The target is a hemerythrin-like metal-binding domain protein from Alphaproteobacteria, and the sequence used here may be a single domain of it. The site is a mostly helical surface with a short loop at one edge, and an 81-residue minibinder lies against it using its second and third helices.

Target sequence: MSYEGSFPHAWETGIAEIDDDHRHLFKTLNEFIATDGKSLVDDSHILDWFLAELMNHFEKEERIMEMHGYRAAGEHRDHHRYVFKQLVALKDKNLSPTELAHECQKALIRDLLVKDLPFKEFMQKRKAAG

Starting binder sequence: MSAKALVKALAAGVPPSSDSEALIKLAQRLFRALVREINYLFARIRRAEENGDKKEYRKAKKEYEEAKRDKEIALRWLAAQ

Predicted complex (target, then binder):
């Protein structure tokens, strides 16, 4: 069963560097959940993996948004900081690895994929004007 | 600055000062490196168990537990920024 086949096209920004990260995160979380954590050698590290990936992804995304003059880039960076802190706080909740993966998946959809849609629209308008 | 020196500074609760952005980026790089090292060390532990290599097991386990502690120090410091 391919876990990559369920990534909705509507969430693609059109920027490969961002979309590749989103697909990677989506695939890895779905695999982890579908296999009840067996897709990782040590399932207790799923949250740390997600946080490490997010640090790299947030840095790239923020740079790209600023580079293109996206006016809400600062607001988006502030949201990234908030999301990061909220995810770290999950370590204090005594959640199972699978429950943590579900929380990571909810954050991916709500806080990354959906929140990038205004940037997608911004980039589409720039292409139409050029 | 060595990774051990950085961990010690972060554990002490280094207050924000000039170059806070640089320190945050350094701590982020440290956290990402430790996550990778922990995965590698976990595999080393499992291999030592399979081979019956008690010396390698003890060494890898010690390094693994130390890396986990350092990772948590870096992560908690980052979350407080």

The site has a nonpolar patch made of the target's Leu51, Ala52, Met55, Phe84 and Val88. Around it lie His45, Asp48, Lys91 and Asp92, with Val41 and Asp42 in the loop.

All structures and binding effects below, however believable, are computed and have not been measured. Each mutant is built on the current lead, initially the starting binder, and compared with it. Substitutions are always in the binder.

## Mutant 1: Lys71Arg

Lys71, on helix 3, lies against the target's Asp48 and forms a salt bridge with it, close to the like charge of the target's Lys91. What Lys71Arg does, basically, is boost predicted binding, and this mutant becomes the current lead. Arginine has the same partners and the same nearby positive charge. Its broad guanidinium group may engage the carboxylate better than lysine's amine, although the contacts show no difference.

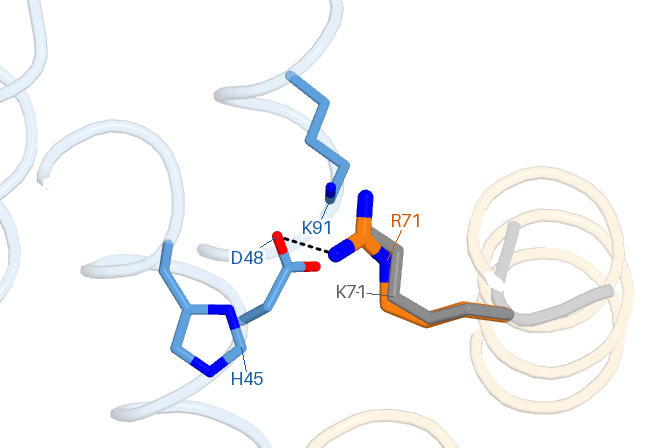
Lys71Arg with the target's His45, Asp48 and Lys91, showing the old side chain in gray, the new one in orange and target residues in blue. Throughout, dashed lines are the polar contacts of just the one model drawn; the text goes by what most predictions agree on, which may be fewer bonds.

## Mutant 2: Asn39Ile

Asn39, on helix 2, only grazes the target's His45. Asn39Ile is expected to weaken binding and is not kept. Isoleucine brushes the target's Trp49 instead, while the binder's Tyr64 settles against His45. The likely problem is that a polar group is given up for a greasy one that finds little to bury itself against.

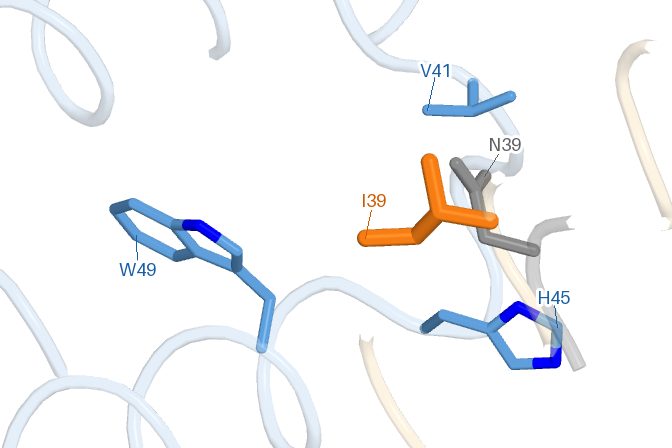
Asn39Ile with the target's Val41, His45 and Trp49.

## Mutant 3: Gln81Trp

Gln81, the binder's last residue, sits in a loop and makes glancing contact with the target's Lys85. Once Gln81Trp is introduced, the modelled interaction persists essentially unaltered, so the current lead stands. Trp81 makes a backbone hydrogen bond to the target's Arg81, but its ring finds no steady partner, which probably explains why the added bulk gains nothing.

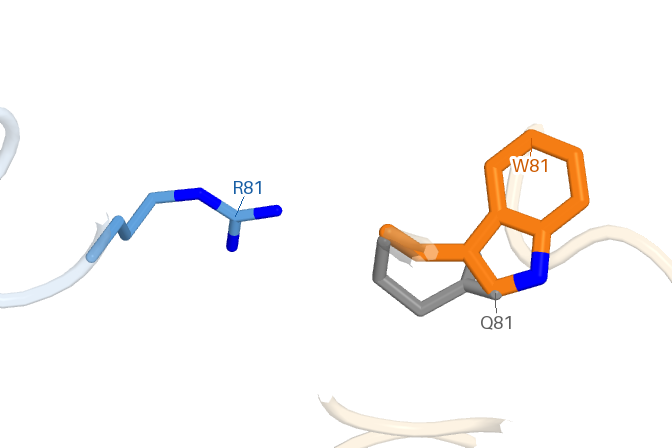
Gln81Trp with the target's Arg81.

## Mutant 4: Phe31Tyr

Phe31, on helix 2, rests on the target's Leu51, Ala52 and Met55. What Phe31Tyr does is strengthen predicted binding, and it is carried forward. The ring keeps its nonpolar partners, now also lies against the target's Asp48, and hydrogen bonds to that residue's side chain and backbone. Tyrosine seems to suit this boundary, offering a ring to the nonpolar patch and a hydroxyl to the acid beside it.

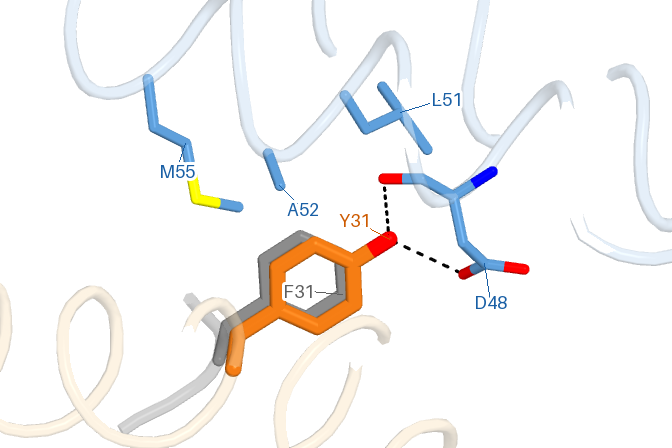
Phe31Tyr with the target's Asp48, Leu51, Ala52 and Met55.

## Mutant 5: Phe42His

Phe42, on helix 2, covers the target's loop residues Val41 and Asp42. Phe42His is expected to leave binding about as is, and phenylalanine stays. Histidine contacts the same loop residues, suggesting that a smaller, more polar ring serves equally well at this edge.

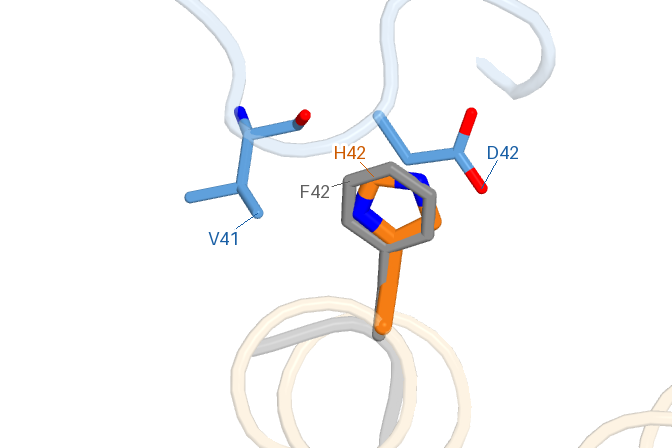
Phe42His with the target's Val41 and Asp42.

## Mutant 6: Arg76Glu

Arg76, on helix 3, forms a salt bridge with the target's Asp92. Once Arg76Glu is introduced, the predicted interaction weakens, and the mutant is dropped. Glu76 has no lasting contact with the target. The reversed charge cannot pair with Asp92, and the missing salt bridge is the likely cost.

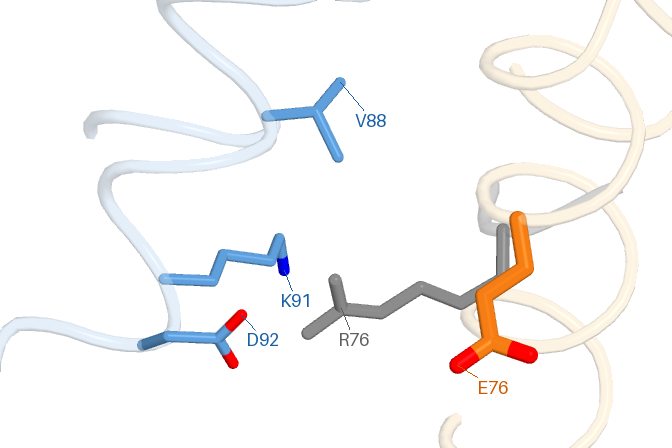
Arg76Glu with the target's Val88, Lys91 and Asp92.

## Mutant 7: Val35His and Lys68Thr

Val35, on helix 2, sits against the target's Asp48 and Ala52, while Lys68, on helix 3, just reaches its His45. What Val35His and Lys68Thr do together is sharply reduce predicted binding, and neither is kept. His35 retains valine's partners and adds the target's Trp49, whereas Thr68 loses touch with the target. The binder's Glu72 stops resting on the target's Lys91, and Arg71 moves away from it too. A bulky ring in a snug spot may shift the binder, but the two substitutions cannot be judged separately.

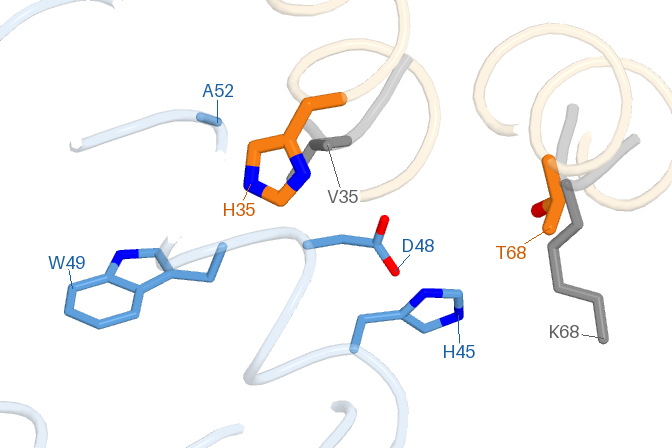
Val35His and Lys68Thr with the target's His45, Asp48, Trp49 and Ala52.

## Mutant 8: Arg32Ile and Ile38Ala

Both positions are on helix 2, where Arg32 contacts the target's Ala52 and Asn56, and Ile38 contacts its His45. Arg32Ile with Ile38Ala is expected to improve binding, and the pair joins the current lead. Ile32 lies on the target's Ala52 and Met55. Ala38 makes no steady contact, but the binder's Val35 now reaches His45. Isoleucine may match the nonpolar patch better, and alanine may let the helix settle closer, though neither is tested alone.

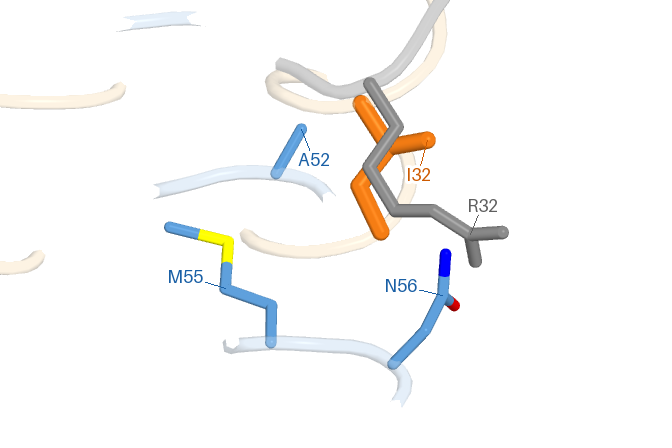
Arg32Ile with the target's Ala52, Met55 and Asn56.

## Mutant 9: Leu75Arg and Leu78Arg

On helix 3, Leu75 nestles among the target's Leu51, Phe84, Val88 and Lys91, and Leu78 touches its Met55 and Phe84. Once Leu75Arg and Leu78Arg are introduced, the predicted interaction weakens greatly, so both leucines stay. The mutant cannot be placed reliably on the target, leaving its contacts unknown. Burying long, charged side chains in a nonpolar patch is probably too costly, though either substitution could account for most of the loss.

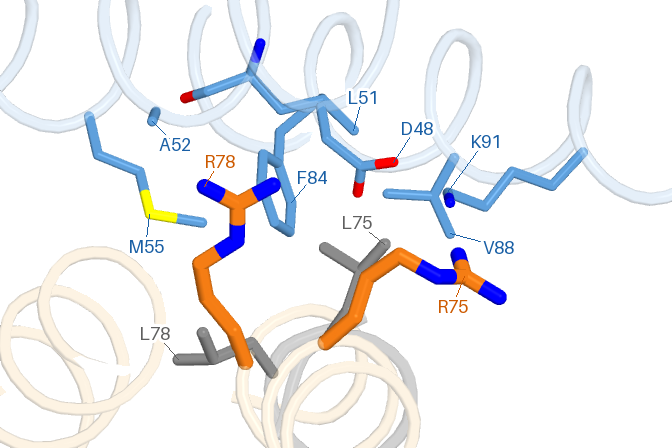
Leu75Arg and Leu78Arg overlaid on the current lead's pose, with the target's Leu51, Met55, Phe84, Val88 and Lys91 among the residues drawn.

## Mutant 10: Ile32Leu and Phe42Leu

Ile32 rests on the target's Ala52 and Met55, and Phe42 on its Val41 and Asp42. What Ile32Leu and Phe42Leu do, basically, is reduce predicted binding, and the current lead is unchanged. Leu32 keeps the same partners, but Leu42 loses Val41. The binder's Tyr64 gains a hydrogen bond to the target's His45, while Val35 and Asn39 slip off that residue and Val35 also leaves the target's Asp48. Helix 2 seems to sit less closely, which could stem from either substitution.

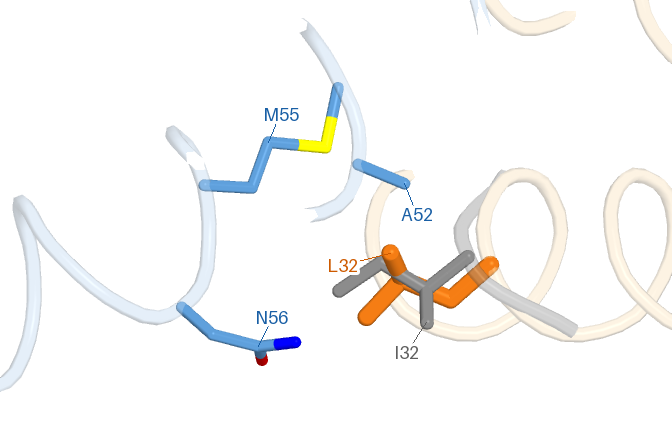
Ile32Leu with the target's Ala52, Met55 and Asn56.

## Mutant 11: Ile32Glu

Here Ile32 changes alone, from its place against the target's Ala52 and Met55. Ile32Glu is expected to weaken binding and is set aside. Glutamate keeps Ala52 and hydrogen bonds to the target's Asn56, and the binder's Tyr31 picks up a bond to the backbone of the target's Asp48. Contact with Met55 is lost, however, and the new bonds apparently do not repay putting a charge beside the nonpolar patch.

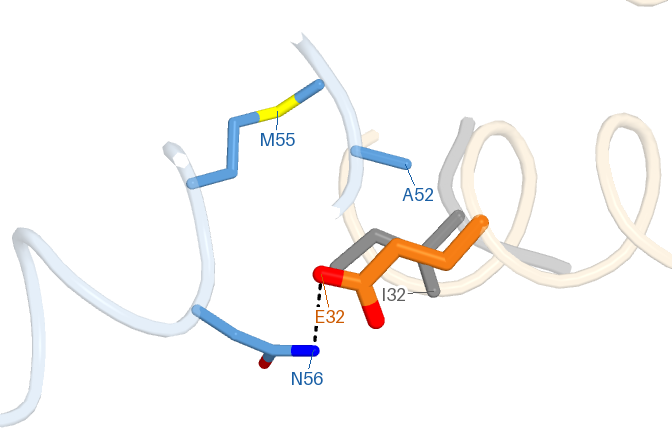
Ile32Glu with the target's Ala52, Met55 and Asn56.

## Mutant 12: Tyr31Lys

Tyr31 hydrogen bonds to the target's Asp48 and lies across Asp48, Leu51, Ala52 and Met55. Once Tyr31Lys is introduced, the modelled interaction becomes far weaker, and tyrosine is retained. No dependable binding arrangement emerges. Lysine could in principle pair with Asp48, but a thin, charged chain is probably a poor replacement for a ring on this surface.

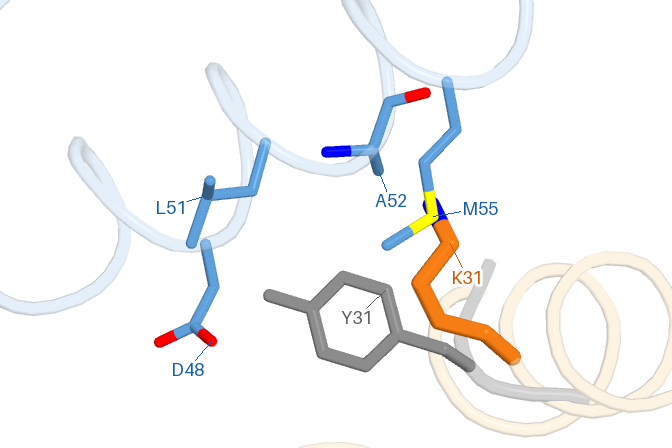
Tyr31Lys overlaid on the current lead's pose, with the target's Asp48, Leu51, Ala52 and Met55.

## Mutant 13: Tyr31Ile and Ala79Glu

Tyr31 spans the target's Asp48, Leu51, Ala52 and Met55, while Ala79, on helix 3, touches its Val88. What Tyr31Ile and Ala79Glu do is cut predicted binding steeply, and both are discarded. Ile31 reaches only Met55 and offers no hydrogen bond. Glu79 still touches Val88 but brings its charge near the target's Asp92. The binder's Val35 and Asn39 also lose the target's His45. The missing ring and the charge repulsion are both plausible causes, and their shares are unknown.

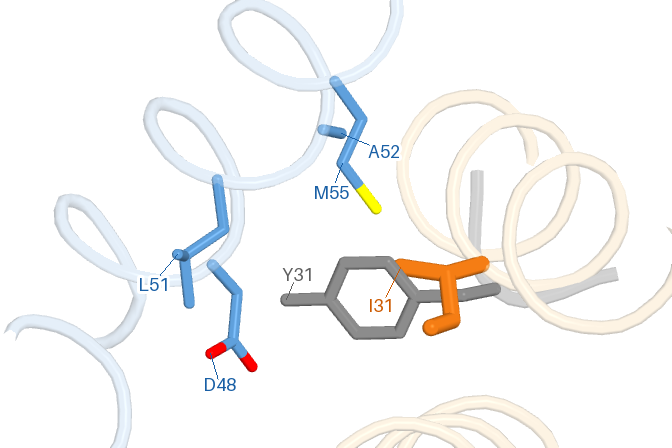
Tyr31Ile with the target's Asp48, Leu51, Ala52 and Met55.

## Mutant 14: Glu72Tyr and Arg76Tyr

On helix 3, Glu72 leans on the target's Lys91 and forms a salt bridge with it, near the like charge of Asp48. Arg76 pairs with the target's Asp92. Glu72Tyr with Arg76Tyr is expected to weaken binding, and the charged residues stay. Both tyrosines lie against Lys91, and Tyr76 also touches the target's Val88 and hydrogen bonds to Asp92. Both salt bridges are gone, and the binder's Val35 and Asn39 leave the target's His45. Taken together, the rings seem to be worth less than the charge pairs they replace.

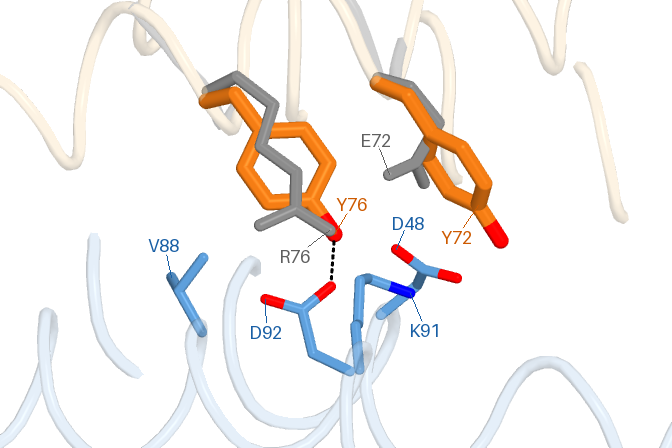
Glu72Tyr and Arg76Tyr with the target's Asp48, Val88, Lys91 and Asp92.

## Mutant 15: Gln81Met

The terminal Gln81 lightly brushes the target's Lys85. Once Gln81Met is introduced, the predicted interaction remains much the same, and the substitution is not adopted. Methionine makes the same faint contact. As with tryptophan, the side chain is probably too peripheral to matter.

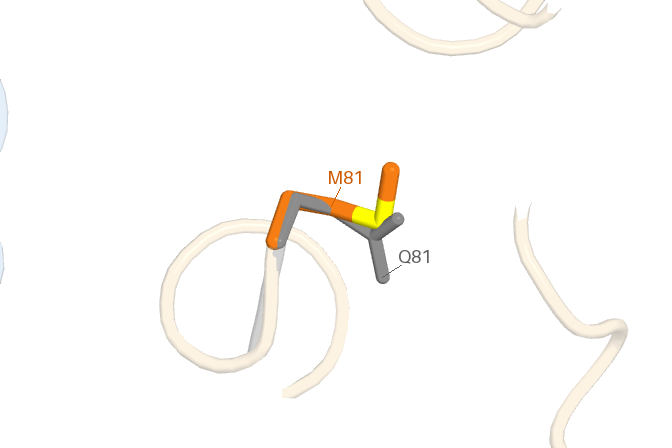
Gln81Met, with no target residue close enough to be drawn.

## Mutant 16: Val35Glu

In the current lead, Val35 fits against the target's His45, Asp48 and Ala52. What Val35Glu does, basically, is lower predicted binding, so valine stays. Glu35 keeps Asp48 and Ala52 but trades His45 for Trp49, and the binder's Tyr31 gains a bond to the backbone of the target's Asp48. Like histidine earlier, glutamate may be too large and polar for this spot, and it also sets one acid beside another.

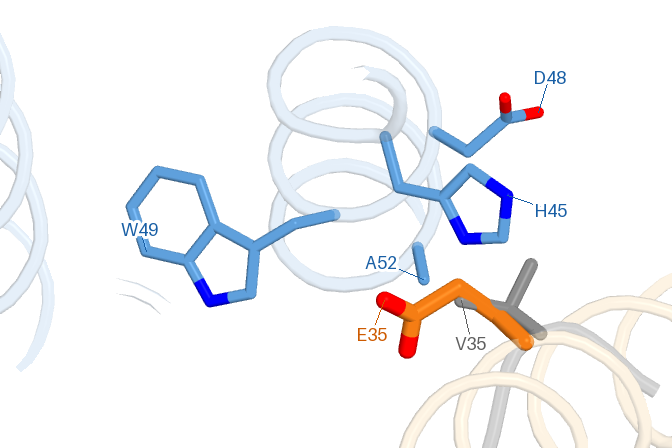
Val35Glu with the target's His45, Asp48, Trp49 and Ala52.

## Mutant 17: Gln28Leu

Gln28, on helix 2, lies against the target's Met55. Gln28Leu is expected to weaken binding and is not carried forward. Leucine still touches Met55, but the binder's Tyr31 and Ile32 both lose it, and Tyr31 no longer lies against the target's Asp48. Salt bridges appear from the binder's Glu21 to the target's Arg81 and from the binder's Arg36 to the target's Glu53, and Arg71 hydrogen bonds to the target's His45. The binder appears to shift, giving up central packing for peripheral polar contacts.

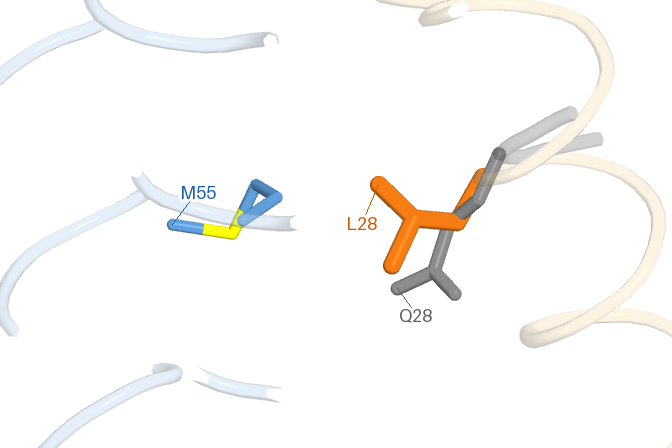
Gln28Leu with the target's Met55.

## The resulting design

The best design overall is mutant 8, which carries Phe31Tyr, Arg32Ile, Ile38Ala and Lys71Arg. It is predicted to bind far better than the starting binder, and its interface is modelled with confidence.

Final binder sequence: MSAKALVKALAAGVPPSSDSEALIKLAQRLYIALVREANYLFARIRRAEENGDKKEYRKAKKEYEEAKRDREIALRWLAAQ

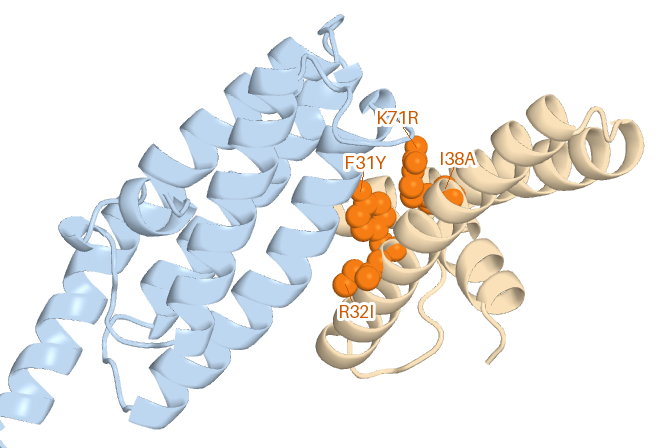
The whole final complex, with the target in pale blue, the binder in pale orange and the side chains that differ from the start as orange spheres.

## What this target wants from a binder

The predictions favor nonpolar cover for the target's central patch, with matched polar partners around it. On helix 2, binder position 31 does best with tyrosine, whose ring lies on the target's Leu51, Ala52 and Met55 while its hydroxyl reaches Asp48. Beside it, isoleucine is favored at 32 and compact valine at 35, with alanine accommodated at 38. On helix 3, the leucines at 75 and 78 cover the patch around the target's Phe84, and Ala79 meets its Val88.

At the rim, the favored charge pairs are the binder's Arg71 with the target's Asp48, Glu72 with Lys91, and Arg76 with Asp92. Either phenylalanine or histidine serves at binder position 42, and position 81 makes little difference.

The predictions argue against charges on the nonpolar patch, acids facing the target's Asp48 or Asp92, losing the ring at 31, and larger polar residues at 35. Extra hydrophobicity is not automatically useful either, since Gln28 and Asn39 both fare better than their nonpolar replacements. New hydrogen bonds or salt bridges are not expected to help when they come at the expense of the central packing.